A phenylalanine on one of the target's loops reaches past the nanobody's binding loops to rest against its framework. The target is a DUF3047 domain-containing protein from Idiomarina, and the binder is a 126-residue nanobody. Every structure and every change in binding here comes from computation, not experiment.

Target sequence: MFARPLVCAFAIFYFPVAASAQTFFPSEIVNWHSRSFSGDSDYQYKKTPCGTPYLEASCKSGNASALFHEQEISISKETTLEWTWRLPEPATNNQDERSKIGDDFNARIYVVVKRGFLNLATRAINYVWTSKEPVGSSWENPFSDQAIMLSVADRGAPVQQWQTIHRYIKADFKRYHGIDVDTIDGIAVMVDCDNEHTPRAFHLRQIRIIP

Starting nanobody: QVQLVESGGGLVQPGGSLRLSCAASGSLASIEMVGWYRQAPGKQRELVAHITSSLKADYADSVKGRFTISRDNAKNTVYLQMNSLKPEDTAVYYCNEVRLIYYYGLTTLDLTGLSWGQGTQVTVSS

Structure prediction before any mutation:
Amino acid sequence: MFARPLVCAFAIFYFPVAASAQTFFPSEIVNWHSRSFSGDSDYQYKKTPCGTPYLEASCKSGNASALFHEQEISISKETTLEWTWRLPEPATNNQDERSKIGDDFNARIYVVVKRGFLNLATRAINYVWTSKEPVGSSWENPFSDQAIMLSVADRGAPVQQWQTIHRYIKADFKRYHGIDVDTIDGIAVMVDCDNEHTPRAFHLRQIRIIP
Amino acid sequence: QVQLVESGGGLVQPGGSLRLSCAASGSLASIEMVGWYRQAPGKQRELVAHITSSLKADYADSVKGRFTISRDNAKNTVYLQMNSLKPEDTAVYYCNEVRLIYYYGLTTLDLTGLSWGQGTQVTVSS
Repeated sequence: MFARPLVCAFAIFYFPVAASAQTFFPSEIVNWHSRSFSGDSDYQYKKTPCGTPYLEASCKSGNASALFHEQEISISKETTLEWTWRLPEPATNNQDERSKIGDDFNARIYVVVKRGFLNLATRAINYVWTSKEPVGSSWENPFSDQAIMLSVADRGAPVQQWQTIHRYIKADFKRYHGIDVDTIDGIAVMVDCDNEHTPRAFHLRQIRIIP
Repeated sequence: QVQLVESGGGLVQPGGSLRLSCAASGSLASIEMVGWYRQAPGKQRELVAHITSSLKADYADSVKGRFTISRDNAKNTVYLQMNSLKPEDTAVYYCNEVRLIYYYGLTTLDLTGLSWGQGTQVTVSS
């Protein structure tokens, strides 16, 4: 008589974590400082049926807000930003994603480097899940050339499946902004619906900074 | 609308000093943050120093330790004391309000709607 195992798979193996890795759990991220651009996006702490915690991020038509964490974090050429996300529904955008009207994304993580006095030389990279632009596409944000948009997932990625993204922060700032950075000053998560009248959502597990 | 008029520029040798003045036509106290900008030939205008109504000052790295901004609200005047001048300080200097906007974690200057005076030329050469 065969006992069937539980359907829920635990992917957590015991690996030693590199010294000084910093992890932001969904229970922390949900309490990050909120900044509204138009109404509020909805950020909730949830668990899968197997008890895996995640952040549920969603917006209704016209709403956009981000969750921000401000912290100076030292980085080297080996330092990676790692996160795991999924879309519950396929990403859609009826507008040109490079345009102001099309600047609504199901999921974005962005990193900020403050520079110059009054922070006037601040630079950002927005890691976005696109519906039209293929992975590897980059463009200046249509509202500010201090931010570069970079597609790290597109409509070819599986829906409802967790995807893990790894980025070398120092290399990305060198490639996309032409600057050498030794620190970052903030991380944000966002779902936005303020330019199109289409609901959007994504799910996020932890964000990690790995030395 | 408060107008700001710059004066005090001139020709000076490297290592020399100049004091710029900025006279306001109305109440300087109504302006929370005021600053000195400069524009070298072929370059964009850049902010080099600012001072708040509470007299807190800060400076761009290129001038820190050499330039001092001060503000006298009673005289409606802002000053820039420039010491240890270098050839790269050669520019037209402007005084104006400092307005900032915040966008997605970014801070940018809002130059829309600002009126610029003629400025005052500073030339540093041997």

Numbering runs sequentially along each chain, without an antibody scheme, and all mutations are in the binder. That target phenylalanine, F117, lies against binder L47 and A60, while its neighbor L118 meets binder H50 and L100. CDR3 supplies the rest: Y103 packs on target F143 and S144, Y104 on target F37 and M190, L106 on target T122, R123 and Q146, T107 on target N119, and L109 on target L120.

Round 1. What happens when CDR3 takes V98T, Y104R, G105L and L106F together?

Result: The set ranks worse than the start, which is kept. It replaces two packing residues, Y104 and L106, and two that only graze the target. The variant cannot be placed reliably on the target, so no single mutation can be blamed.

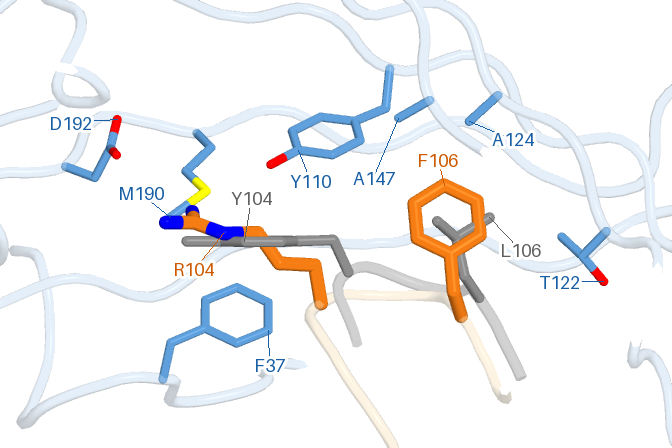
Y104R and L106F near target F37, T122 and M190, with old side chains in gray, new ones in orange and target residues in blue. Here and below, any dashes link polar atoms that lie close in one sampled model; a bond that most other predictions lack is treated as absent in the text.

Round 2. How do G105Y and T107P fare in CDR3?

Result: The pair is predicted to strengthen binding and becomes the best design so far. Glycine 105 hardly reaches the target, whereas tyrosine packs on target R35, F68 and Y110. Proline keeps the contact with target N119 and adds L120, and binder Y103 gains target N141. The ring probably fills vacant space while proline stiffens the loop, but their shares cannot be separated.

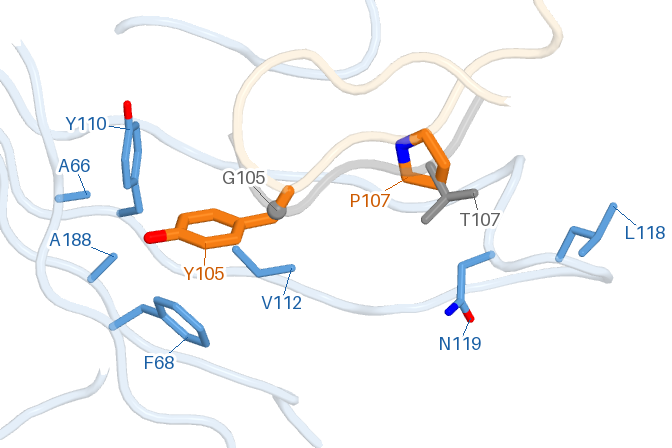
G105Y and T107P with target F68, Y110 and N119.

Round 3. What does Y104K do?

Result: It is computed to be unfavorable and is dropped. Lysine still packs on target F37 and M190 and forms salt bridges with target D192 and D194. However, tyrosine's packing on target Y110 and its backbone hydrogen bond to target R35 disappear, and the new charge sits near the like-charged target R108. The bridges apparently do not cover these costs.

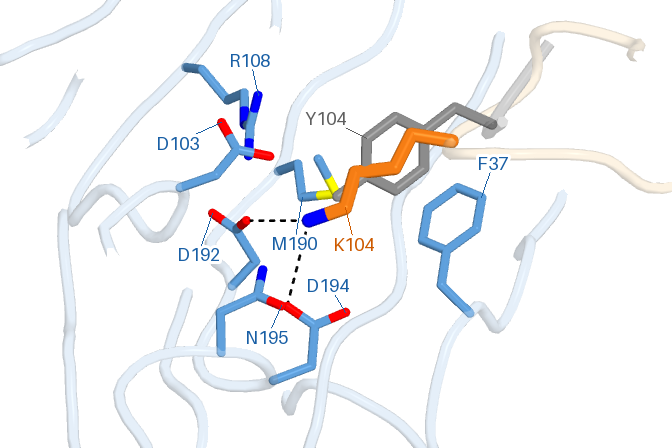
Y104K among target F37, R108, D192 and D194.

Round 4. How does the interface respond to L106R?

Result: The variant ranks worse, so leucine stays. Arginine makes hydrogen bonds to target S144 and Q146 but gives up leucine's packing on target A124 and A147. Binder Y103 also loses its hold on target D103 and N141. A compact nonpolar side chain seems to suit these alanines better.

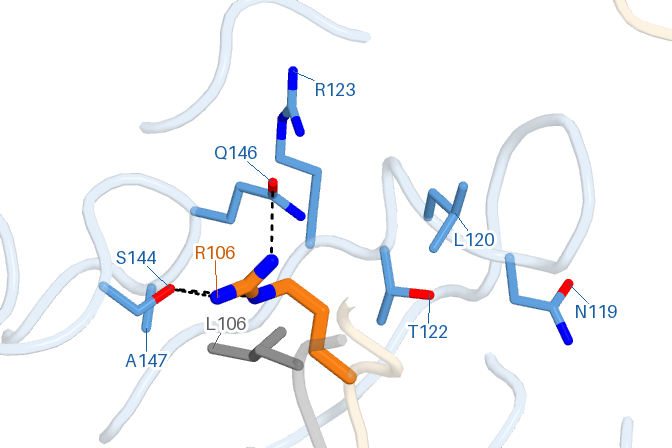
L106R beside target S144, Q146 and A147.

Round 5. What about Y104R alone?

Result: This mutation is predicted to be advantageous and is carried forward. Like lysine, arginine keeps target F37 and M190, gives up Y110 and lies near R108, but it bridges target D103 as well as D192 and D194. Its broad guanidinium group may span this acidic cluster better than lysine's small tip. Binder P107 gains target T122, although binder Y103 loses target N141 and S144.

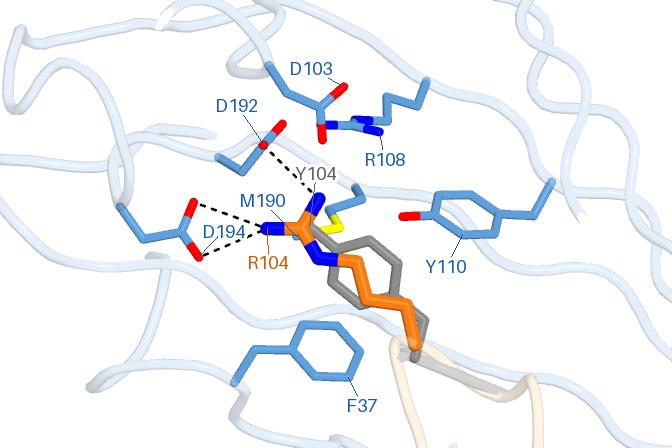
Y104R with target D103, R108, D192 and D194.

Round 6. What follows from Y105R with P107G?

Result: The pair is predicted to be severely damaging and is discarded. By now binder Y105 packs on target R35, F37, A66 and F68, and binder P107 on target N119 and T122. No dependable binding pose emerges for the variant. A positive charge beside target R35 and a floppier loop are both plausible causes.

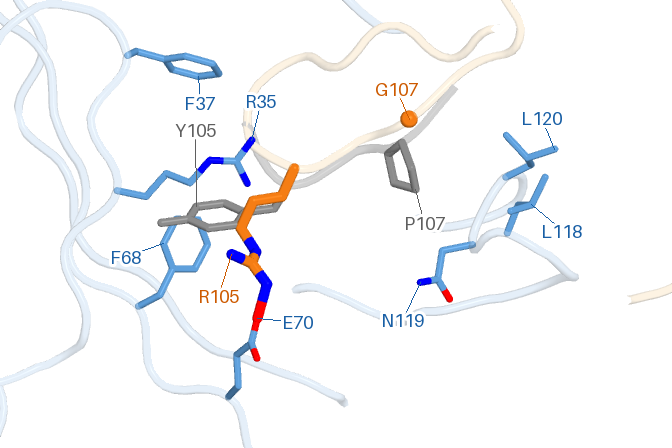
Y105R and P107G near target R35, F68 and N119.

Round 7. What is the effect of T108Y in CDR3?

Result: Binding is predicted to weaken, and threonine remains. It only brushes target L120 and Q146. Tyrosine finds a hydrogen bond to target S144, but binder P107 slips off target T122, perhaps because the ring shifts the loop in this design.

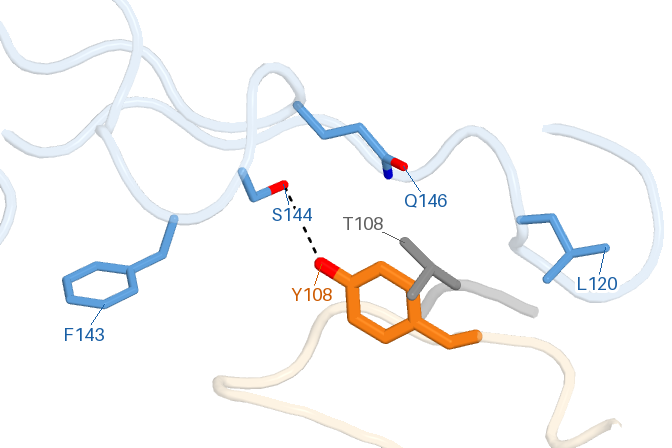
T108Y near target L120, S144 and Q146.

Round 8. How does Y59L in CDR2 combine with Y105P?

Result: The combination ranks far worse and is set aside. Either residue at 59 merely skims target F117. Proline 105 packs on target Y110 and V112 instead of tyrosine's broad patch, making it the likelier culprit. Binder Y102 picks up target R35, while binder P107 loses target T122.

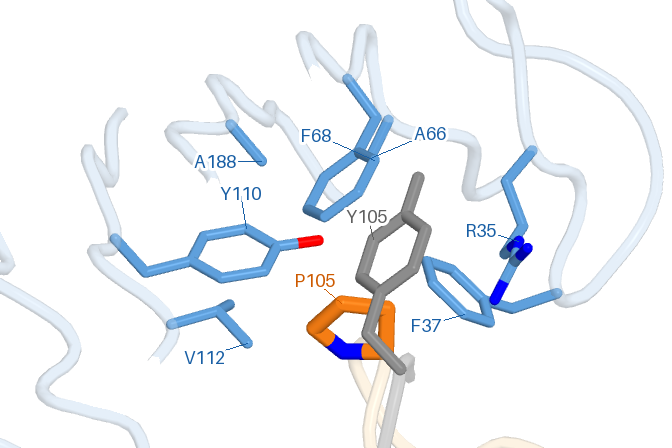
Y105P with target R35, F68, Y110 and V112.

Round 9. Where do R104Y and L106H lead?

Result: They are computed to be strongly unfavorable and are not kept. Tyrosine 104 packs on target R108 and Y110 and hydrogen-bonds to R108, but the salt bridges vanish. Histidine holds only target T122, losing Q146 and A147, and binder M33, Y105 and P107 also shed contacts. Round 5 suggests that the reversal at 104 explains part of the drop.

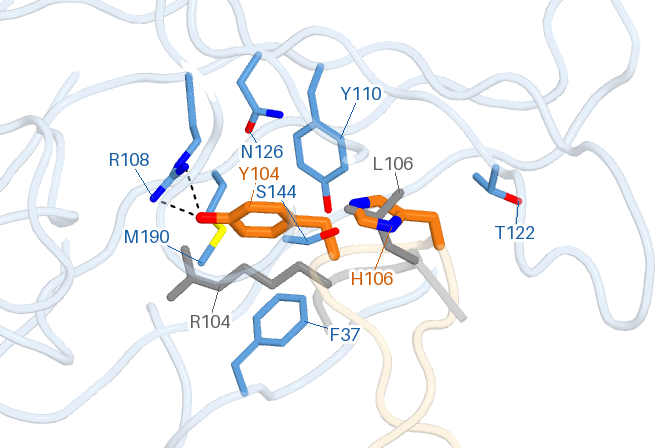
R104Y and L106H near target R108, Y110 and T122.

Round 10. What if Y59L is paired with L106Q?

Result: This pair is predicted to weaken binding and is dropped. Position 59 still hardly meets target F117. Glutamine hydrogen-bonds to the backbone of target Q146 but loses A147, and binder P107 lets go of target T122. As with arginine at 106, a polar bond seems a poor trade for leucine's fit.

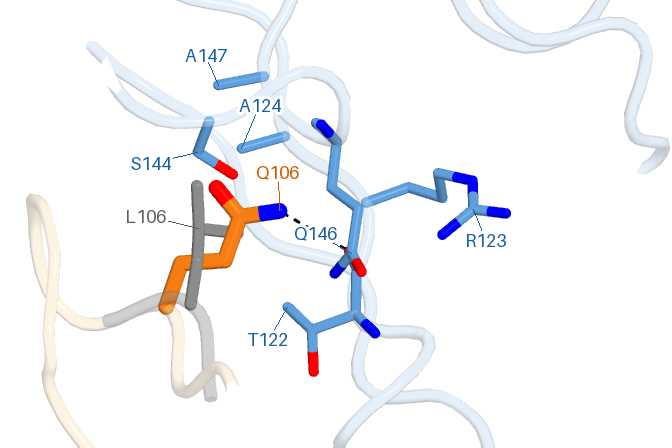
L106Q beside target T122, Q146 and A147.

Round 11. What comes of Y103S and P107R?

Result: The design ranks much worse and is abandoned. Serine removes a tyrosine that packs on target F143 and hydrogen-bonds to target D103, while arginine replaces the rigid proline against target N119 and T122. The modelled complex is too uncertain to show which matters more.

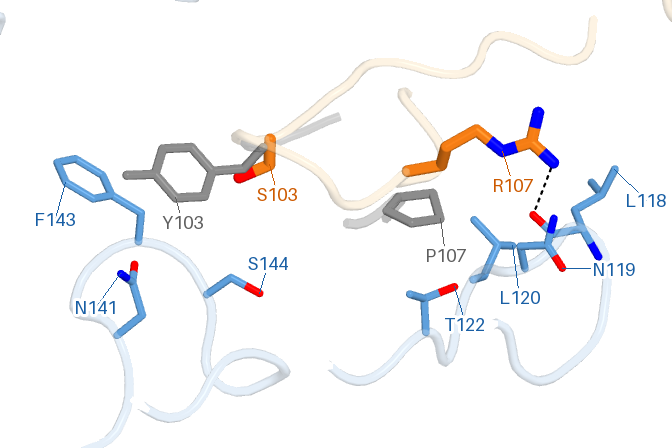
Y103S and P107R near target N119, T122 and F143.

Round 12. How do M33Y in CDR1, D58T and Y59A in CDR2, and Y105N fare together?

Result: The set is computed to be unfavorable and is not adopted. Position 33 loses target L118, while 58 and 59 meet target F117 much as before. Asparagine 105 hydrogen-bonds to target R35 and Y110 but no longer covers F37 or A66. Binder R104 loses its bridge to target D103, and binder P107 its packing on target T122. Lost packing may outweigh the new bonds.

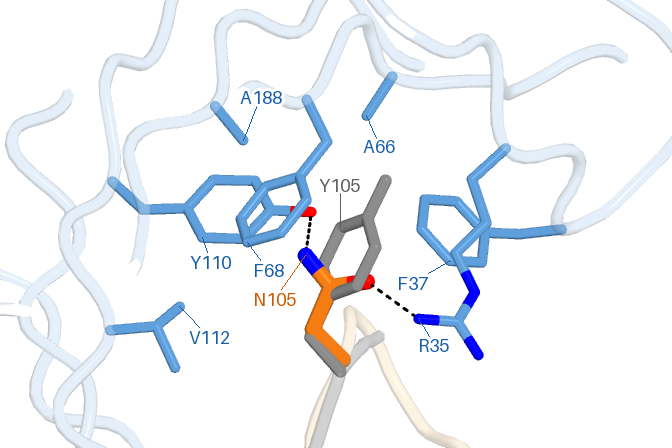
Y105N among target R35, F37, A66 and Y110.

Round 13. What do D58V, Y103K, R104K and P107V do?

Result: Binding is predicted to weaken sharply, so none is retained. All the replaced residues touch the target, at its F117, F143, acidic cluster and N119 respectively. The variant has no trustworthy pose, though rounds 3 and 5 already favor arginine over lysine at 104.

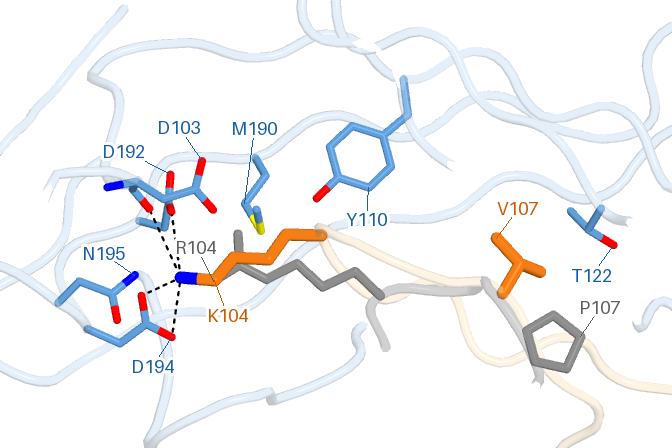
R104K and P107V near target T122, D192 and D194.

Round 14. And L106Y with P107R?

Result: These are predicted to be very damaging and are discarded. Both put larger side chains where leucine and proline pack around target T122. Crowding or lost loop rigidity could be responsible, but the model settles on no clear arrangement.

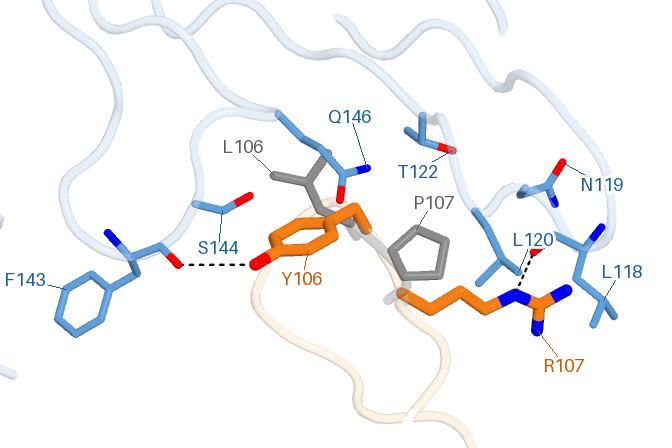
L106Y and P107R near target N119, T122 and Q146.

Round 15. What happens with Y59A and the CDR3 mutation Y102E?

Result: The pair ranks better and gives the best design so far. Tyrosine 102 has no stable target contact, whereas glutamate forms a salt bridge with target R35. Alanine 59 stays marginal to target F117, and binder M33 loses target L118. The charge pairing is the likely gain, though it is not tested alone.

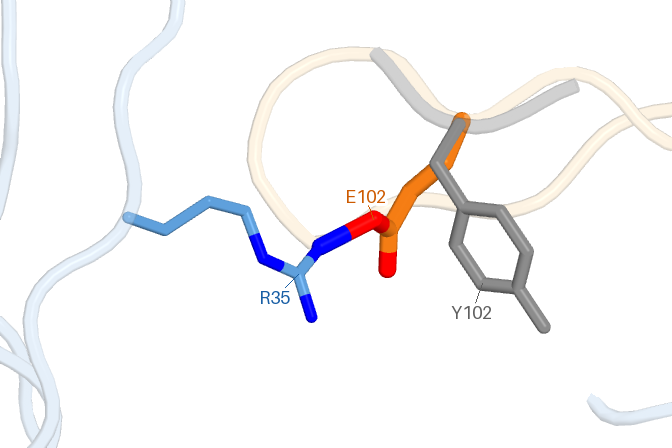
Y102E with target R35.

Round 16. How does T108Y behave in this background?

Result: It is again computed to be unfavorable and is left out. Threonine grazes target L120 and Q146, and tyrosine only L120. That small difference does not clearly explain the outcome.

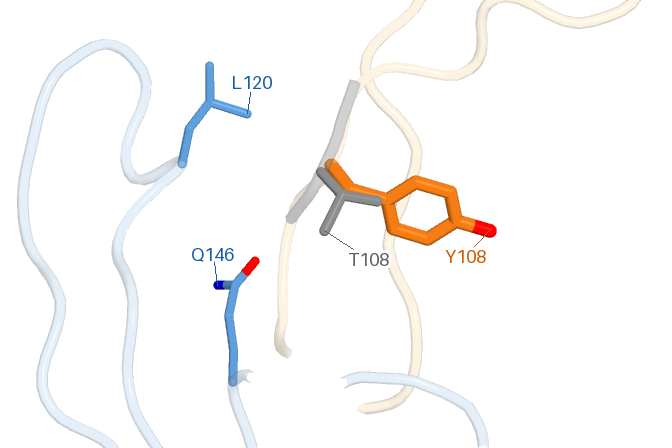
T108Y near target L120 and Q146.

Round 17. What about T52I in CDR2, with I101R, T108Y and L109N in CDR3?

Result: Together they are predicted to strengthen binding, and all are kept. Positions 52 and 101 have no lasting target contact before or after, 108 still just brushes target L120 and Q146, and asparagine 109 packs on target L120 as leucine does. The contacts do not explain the gain, and T108Y, which ranks worse alone, cannot be credited.

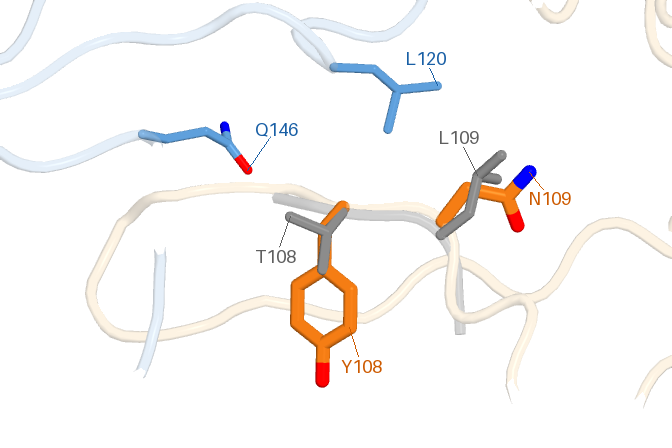
T108Y and L109N near target L120 and Q146.

The round 17 design is the best overall. It ranks far better than the start, has a confidently predicted interface, and carries T52I, Y59A, I101R, Y102E, Y104R, G105Y, T107P, T108Y and L109N.

Final nanobody: QVQLVESGGGLVQPGGSLRLSCAASGSLASIEMVGWYRQAPGKQRELVAHIISSLKADAADSVKGRFTISRDNAKNTVYLQMNSLKPEDTAVYYCNEVRLREYRYLPYNDLTGLSWGQGTQVTVSS

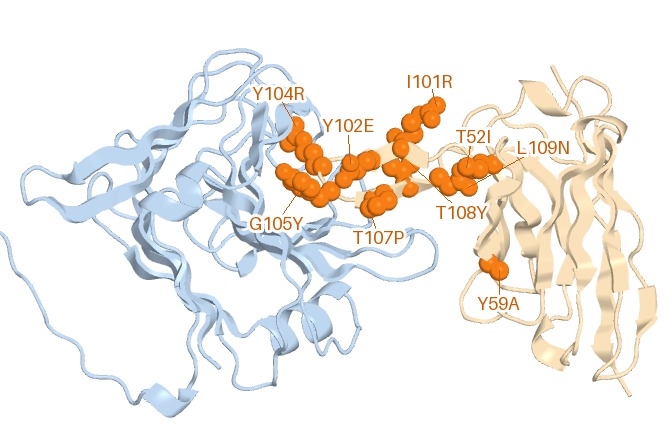
The final complex, with the target in pale blue, the binder in pale orange and side chains that differ from the start as orange spheres.

For this target, the predictions favor a CDR3 that combines matched charges with close packing. Arginine at 104, lying on target F37 and bridging D192 and D194, has the most direct support. Leucine at 106 suits target T122, Q146 and A147. Evidence from combined mutations favors an acid at 102 facing target R35, an aromatic ring at 105 over target R35, F37, A66 and F68, and proline at 107 against target N119 and T122. Binder Y103 holds target F143, while binder L47, H50, D58, A60, L100 and N109 enclose the target loop from F117 to L120, though none of these is tested alone.

The predictions argue against lysine at 104, polar replacements at 106 and tyrosine at 108 as a lone change, and every variant that gives up Y103, Y105 or P107 ranks lower. Here, a new hydrogen bond seldom appears to repay the packing it displaces.